The target was a bacterial CinA C-terminal domain-containing protein.

Target sequence: MEKTGYAAETLIEHLREKHLTLGFAESCTGGLAAAAVVAVPGASDVFCGSVVSYANEVKHDLLGVPDTVLESAGAVSAPCALQMARGALDALGCDIAVSVTGIAGPGGGTEKKPVGTVYIAVASECGARGVRLSLGEAGGRQEIREAAVAAMLRLARAEAERILPF

Starting binder sequence: DALDELFELMDKFEEEYRAKLAKAAEKGDDEGIERIKKELAKRAEKASPNSPIPFFEDKNGNIYPIPANASVFDFQ

Folding the sequences together gives this model.
Amino acid sequence: MEKTGYAAETLIEHLREKHLTLGFAESCTGGLAAAAVVAVPGASDVFCGSVVSYANEVKHDLLGVPDTVLESAGAVSAPCALQMARGALDALGCDIAVSVTGIAGPGGGTEKKPVGTVYIAVASECGARGVRLSLGEAGGRQEIREAAVAAMLRLARAEAERILPF
Amino acid sequence: DALDELFELMDKFEEEYRAKLAKAAEKGDDEGIERIKKELAKRAEKASPNSPIPFFEDKNGNIYPIPANASVFDFQ
Repeated sequence: MEKTGYAAETLIEHLREKHLTLGFAESCTGGLAAAAVVAVPGASDVFCGSVVSYANEVKHDLLGVPDTVLESAGAVSAPCALQMARGALDALGCDIAVSVTGIAGPGGGTEKKPVGTVYIAVASECGARGVRLSLGEAGGRQEIREAAVAAMLRLARAEAERILPF
Repeated sequence: DALDELFELMDKFEEEYRAKLAKAAEKGDDEGIERIKKELAKRAEKASPNSPIPFFEDKNGNIYPIPANASVFDFQ
């Protein structure tokens, strides 16, 4: 909680200094990434918004995730996270978009993708990339969602450092 | 912090493999591109099940995993 607040403050300051804007495509976090950023005074200078694409139809319709990805790799997958990030980049018109899709539990896990499996991805003018996280299930649903937000903020910061090295 | 180190690794690894893929593409070396993809997948499979697994997307939409155990020293 305090770590996420500090990360959000640091991120907002960095984005403001670089004149970059940020948006999210959320799923299992349900808006927690947006809430963490909005909690920082002055967030409106850099934060464009978040698309909470919880249902697969919303991922497809609002963010352009192909049905073929959803039907094959599934919603909790690298291709889905990457498309969510690119879709949010376009829909929100931001410089950096970070997506998250994962299994917060207590149900929904499989042997290959147990509870705590979370994909985050970032899209910008630099391209798109991401990370599959294994957050574990010991802390429960809320801790998984909060840890995912913390990782998203760090990925956003890393992407901001890559943009405009001029 | 482990995430910061991972992101620095991702930056370096992506630059190295992007260059290798570009070199193979210039030569029309489809076999070389497939070999690189298989090498990356094999390295990613060796990662601990709890380790983060980074990945990137090229301009053609191909997705490549980045081995979580790779480091700056492993590329020199």

All structures and binding changes described here were predicted by computation, not measured.

## Variant 1: position 48

Swapping S to P at binder position 48 was predicted to stabilize the complex greatly. Neither residue made lasting contact with the target from this loop position. Nearby, binder N50 came to rest against target S134, while binder P49 lost its backbone hydrogen bond to that residue. Proline restricts the backbone and may have favored a useful loop shape, although the contacts alone did not explain so large a gain. This variant became the incumbent, the design on which further swaps were made.

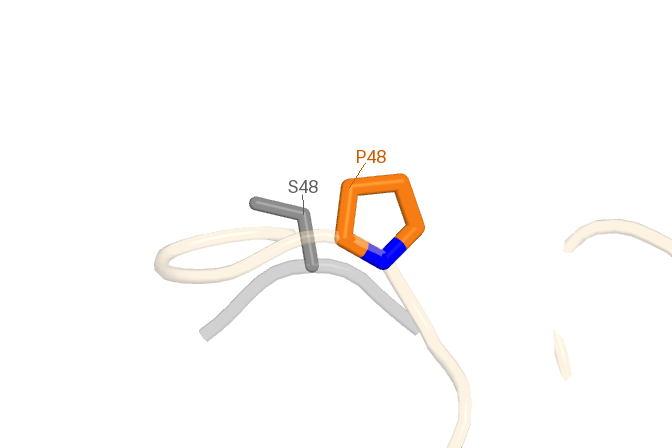
S to P at position 48, with the old side chain gray and the new one orange; target residues, blue in other close-ups, are too distant to appear. Only one of the repeated predictions is pictured each time, with dashes for its possible hydrogen bonds; the discussion ignores those that don't recur across predictions.

## Variant 2: positions 54 and 57

With P to L at position 54 and E to Q at position 57, the modelled interaction got much stronger. Both positions lay in the binder's first strand. P54 had only grazed target G130 and V131, whereas leucine packed against V131. Q57 replaced a salt bridge to target R86 with a hydrogen bond, keeping the contact with target L82 and the backbone pairing with target A128.

Elsewhere, binder M10 gained target G130 and L155, and binder F55 gained target R129, while binder L6 and N50 let go of target V131 and S134, respectively. Leucine offers both a longer nonpolar side chain and the backbone NH that proline lacks, which plausibly suited a strand, but the two swaps were not tested separately. Both were carried forward.

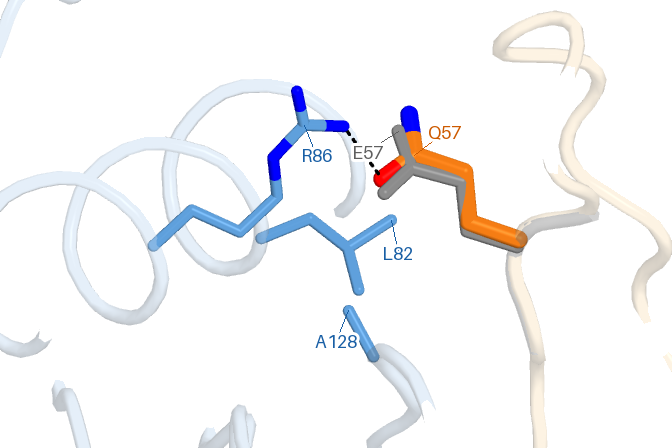
E to Q at position 57, with target L82, R86 and A128.

## Variant 3: positions 3 and 56

The pairing of L to Y at position 3 with F to L at position 56 was predicted to be damaging. In the binder's first helix, tyrosine touched target A151 and R154, just as leucine had. In the first strand, F56 had lain against target R129, but the smaller leucine only brushed R129 and A128. Binder M10 also lost target L155. An aromatic face may cover an arginine better than leucine does, though the tyrosine could have shared the blame. Neither swap was kept.

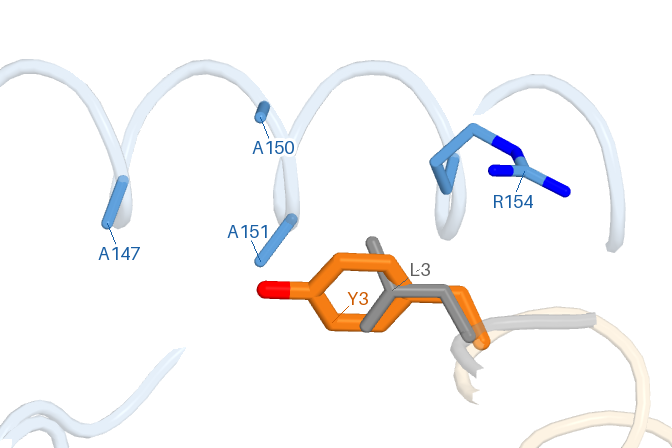
L to Y at position 3, with target A147, A150, A151 and R154.

## Variant 4: position 63

The modelled interaction got weaker with I to V at position 63. From the binder's second strand, isoleucine had reached A78, P79 and L82 on a target helix. Valine, one carbon smaller, reached only L82, so it probably covered too little of this nonpolar patch. The incumbent kept I63.

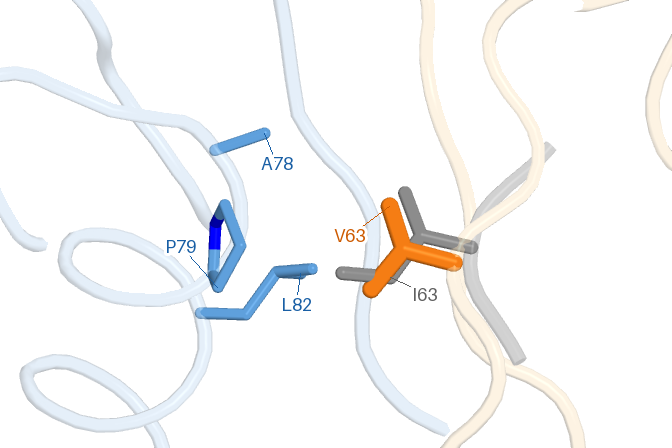
I to V at position 63, beside target A78, P79 and L82.

## Variant 5: positions 14 and 53

Together, E to L at position 14 and I to V at position 53 were predicted to destabilize the complex severely. E14, in the binder's first helix, had formed salt bridges with target R129 and R162; leucine merely leaned on R129. In the first strand, V53 preserved isoleucine's packing and backbone hydrogen bonding with target R132.

Binder R18 now sat near the like charge of target R162, binder F7 lost target A158, and binder N50 regained target S134. Removing an acid from among these arginines seemed the likelier cause, although it was not isolated. Both swaps were dropped.

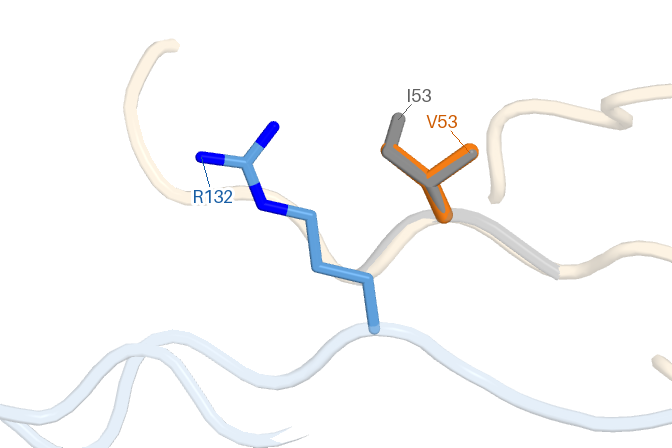
I to V at position 53, next to target R132.

## Variant 6: positions 7 and 75

Swapping F to W at position 7 and F to V at position 75 made the modelled interaction much weaker. F7, in the binder's first helix, had rested on target R154, L155 and A158. Tryptophan kept the latter two but exchanged R154 for V131, and binder M10 lost target L155. In the binder's terminal loop, valine gave up the contact F75 had made with target L133, while binder F73 picked up target L135. The bulkier ring may have disturbed the helix's fit, or the shortened loop residue may have been costly. The incumbent stood.

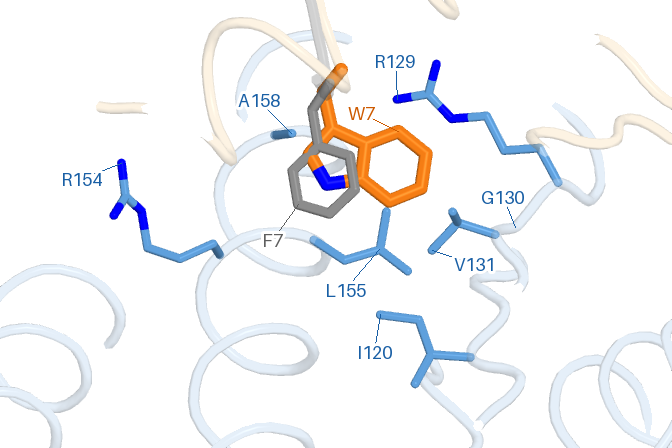
F to W at position 7, among target residues including V131, R154, L155 and A158.

## Variant 7: position 43

A single swap, R to L at position 43, was predicted to destabilize the complex. This site in the binder's second helix had no persistent contact with the target before or after, so the contacts offered no explanation. R43 was retained.

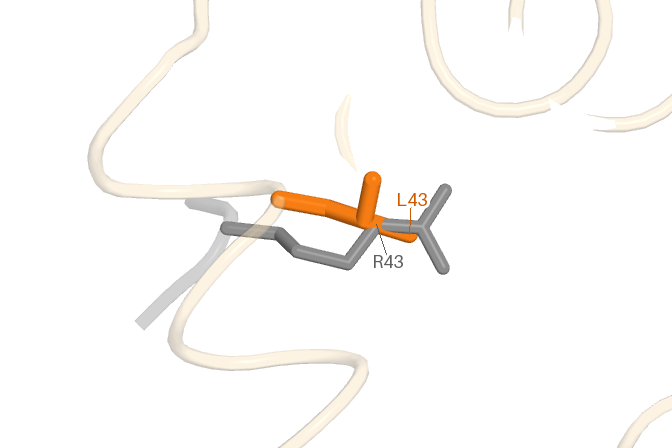
R to L at position 43, with no target residue near enough to be drawn.

## Variant 8: positions 7 and 54

Combining F to W at position 7 with L to D at position 54 was predicted to be highly damaging. In the incumbent, F7 had contacted target R154, L155 and A158, and L54 had covered target V131. The variant could not be placed reliably on the target, so its contacts were unknown. Burying aspartate against valine would strip water from a charge without supplying a partner, a plausible penalty on top of any from tryptophan. Neither swap was adopted.

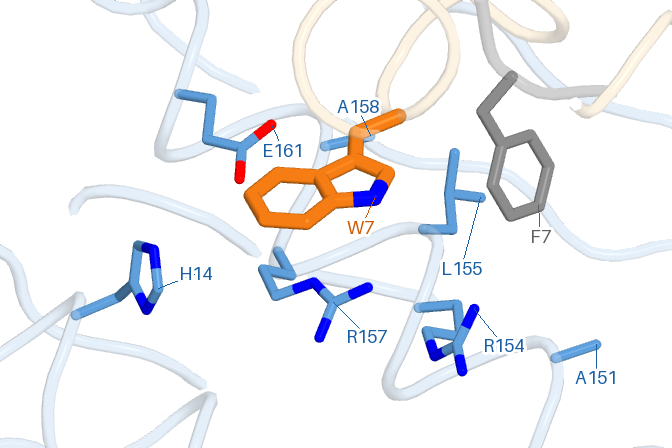
F to W at position 7, with the variant overlaid on the incumbent's pose near target residues including A151, R154, L155 and A158.

## Variant 9: positions 55 and 57

The modelled interaction got far weaker after F to D at position 55 and Q to D at position 57. Binder F55 had spanned target A78, L82, Y119 and the strand from R129 to V131, pairing its backbone with G130. Binder Q57 had engaged target L82, R86 and A128. No trustworthy arrangement emerged for the variant. Aspartate probably could not replace a ring on this largely nonpolar surface, and at position 57 it may have been too short to do what glutamate and glutamine had done. The incumbent was unchanged.

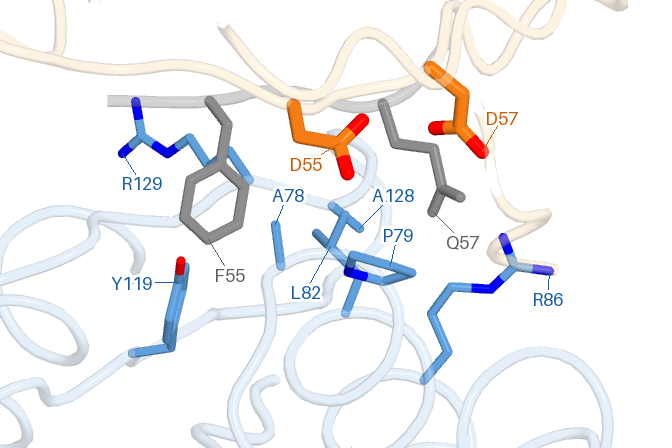
F to D at position 55 and Q to D at position 57, overlaid on the incumbent's pose, with target residues including A78, L82, R86 and Y119.

## Variant 10: positions 7 and 54

Swapping F to I at position 7 along with L to D at position 54 was predicted to destabilize the complex greatly. The binder's placement was again uncertain, leaving it unclear what became of the packing of F7 on the target helix and of L54 on target V131. Both variants containing D54 had fared badly, which cast suspicion on the aspartate, but both had also removed F7. These swaps were discarded.

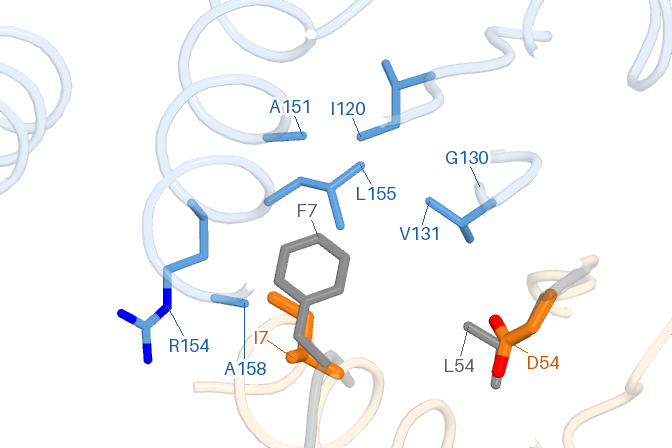
F to I at position 7 and L to D at position 54, with target residues including V131, R154, L155 and A158.

## Variant 11: positions 10 and 54

With M to L at position 10 and L to I at position 54, the modelled interaction got weaker. From the binder's first helix, M10 had reached target R129, G130, V131 and L155, while leucine retained only R129. In the strand, isoleucine just skimmed target G130 and V131, where L54 had packed against V131. Isoleucine branches closer to the backbone and may have fitted less well, though this variant alone could not apportion the loss. Neither swap went forward.

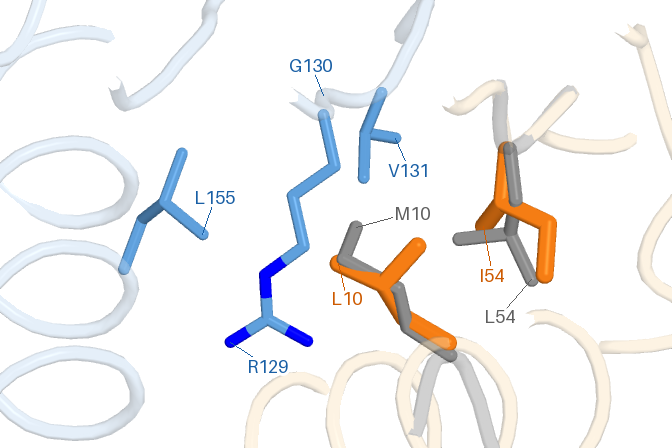
M to L at position 10 and L to I at position 54, with target R129, G130, V131 and L155.

## Variant 12: position 63

The swap of I to Y at position 63 was predicted to be damaging. Tyrosine kept isoleucine's contacts with target A78, P79 and L82. Meanwhile, binder Q57 gained packing against target A128, and binder M10 lost target L155. These shifts did not clearly explain the result. Since smaller valine had also fared worse, the patch may have favored isoleucine's particular size and shape. I63 stayed.

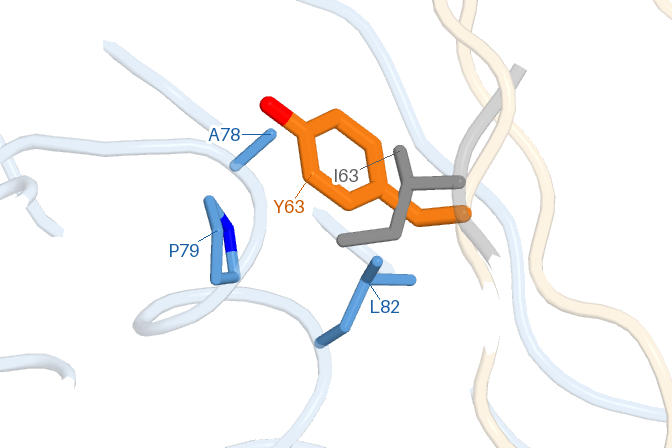
I to Y at position 63, facing target A78, P79 and L82.

## Variant 13: positions 3 and 11

Introducing L to E at position 3 and D to P at position 11 was predicted to destabilize the complex sharply. Binder E3 still touched target R154 and added a salt bridge to it, but lost leucine's contact with target A151. Binder P11 rested against target R162, and the salt bridge from D11 to target R129 was gone.

Binder F7 shifted from target A158 to V131, binder E14 packed against target R129, and binder R18 approached that same positive residue. Proline may have both distorted the first helix and upset the charge balance, though a cost from E3 could not be excluded. The incumbent remained.

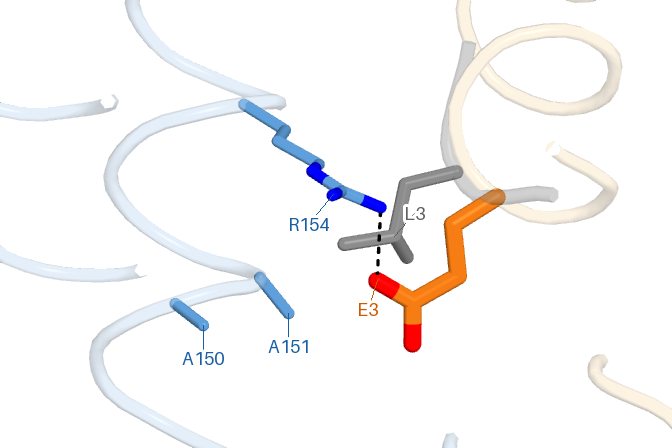
L to E at position 3, with target A150, A151 and R154.

## Variant 14: positions 49 and 51

Together, P to L at position 49 and S to Q at position 51 were predicted to be advantageous. In this binder loop, P49 had only grazed target R132 and S134, and S51 had scarcely met R132. Leucine now packed against target P114, and binder P48, L49 and Q51 all formed backbone hydrogen bonds to target R132. Removing a proline may have let the loop turn its backbone toward the arginine, but neither swap could be credited alone. Both entered the incumbent.

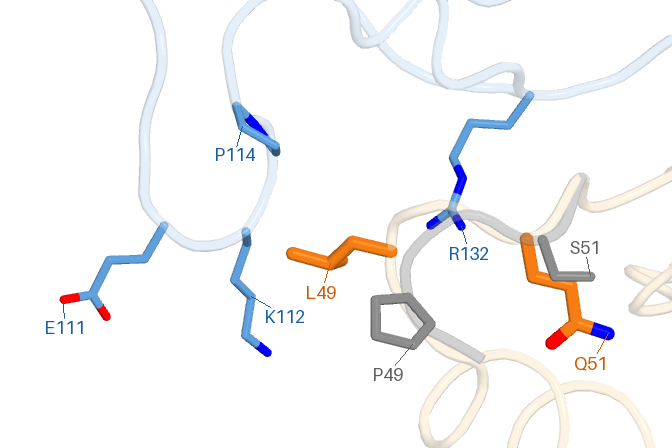
P to L at position 49 and S to Q at position 51, with target E111, K112, P114 and R132.

## Variant 15: position 10

On its own, M to L at position 10 was predicted to be tolerated, leaving the modelled interaction essentially unchanged. Leucine again kept target R129 while losing G130, V131 and L155, so those extra contacts apparently added little. This pointed to I54 as the likelier problem in variant 11, although the binder's loop had changed in between. The incumbent kept M10.

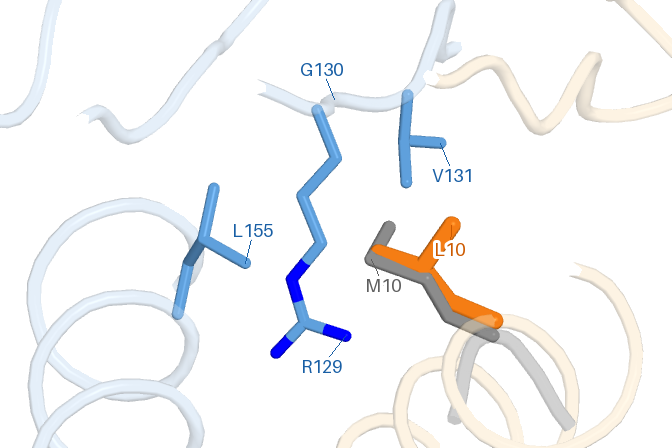
M to L at position 10, with target R129, G130, V131 and L155.

## The resulting design

Variant 14 was the best overall, with a modelled interaction far stronger than that of the starting binder and a confidently predicted interface. It carried S to P at position 48, P to L at position 49, S to Q at position 51, P to L at position 54 and E to Q at position 57.

Final binder sequence: DALDELFELMDKFEEEYRAKLAKAAEKGDDEGIERIKKELAKRAEKAPLNQPILFFQDKNGNIYPIPANASVFDFQ

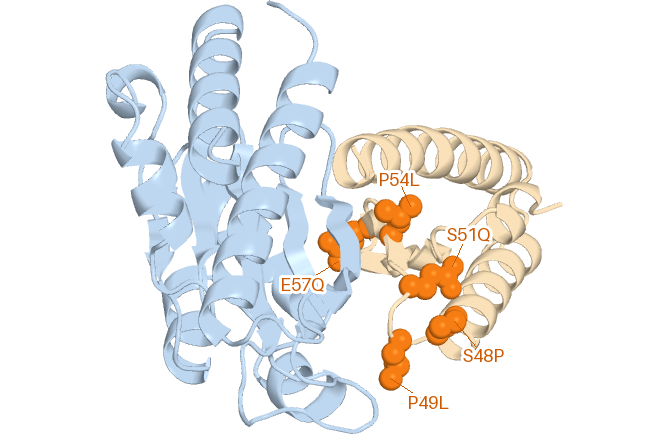
The whole final complex, with the target pale blue, the binder pale orange and the side chains that differ from the start as orange spheres.

## What the predictions favored

The predictions favored a binder strand whose positions 53, 55 and 57 paired with the backbone of target R132, G130 and A128. The preferred side chains were leucine at 54 against target V131, phenylalanines at 55 and 56, and a long polar residue at 57 that could reach target R86. Isoleucine at binder position 63 suited target A78, P79 and L82 better than valine or tyrosine. Before the first strand, proline at 48 was favored, as was the pair L49 and Q51, with which the loop met target P114 and hydrogen-bonded to target R132.

On the binder's first helix, the favored pattern set nonpolar L3 and F7 against the target helix spanning A151 to A158, with acids at binder positions 1, 4, 11 and 14 facing target R154, R129 and R162. Position 10 accepted methionine or leucine.

The largest predicted losses all came from paired swaps, so their individual lessons remained inferences. They argued against aspartate at the strand's nonpolar positions 54 and 55, replacement of F7, proline within the first helix, and removal of the acids facing the target's arginines.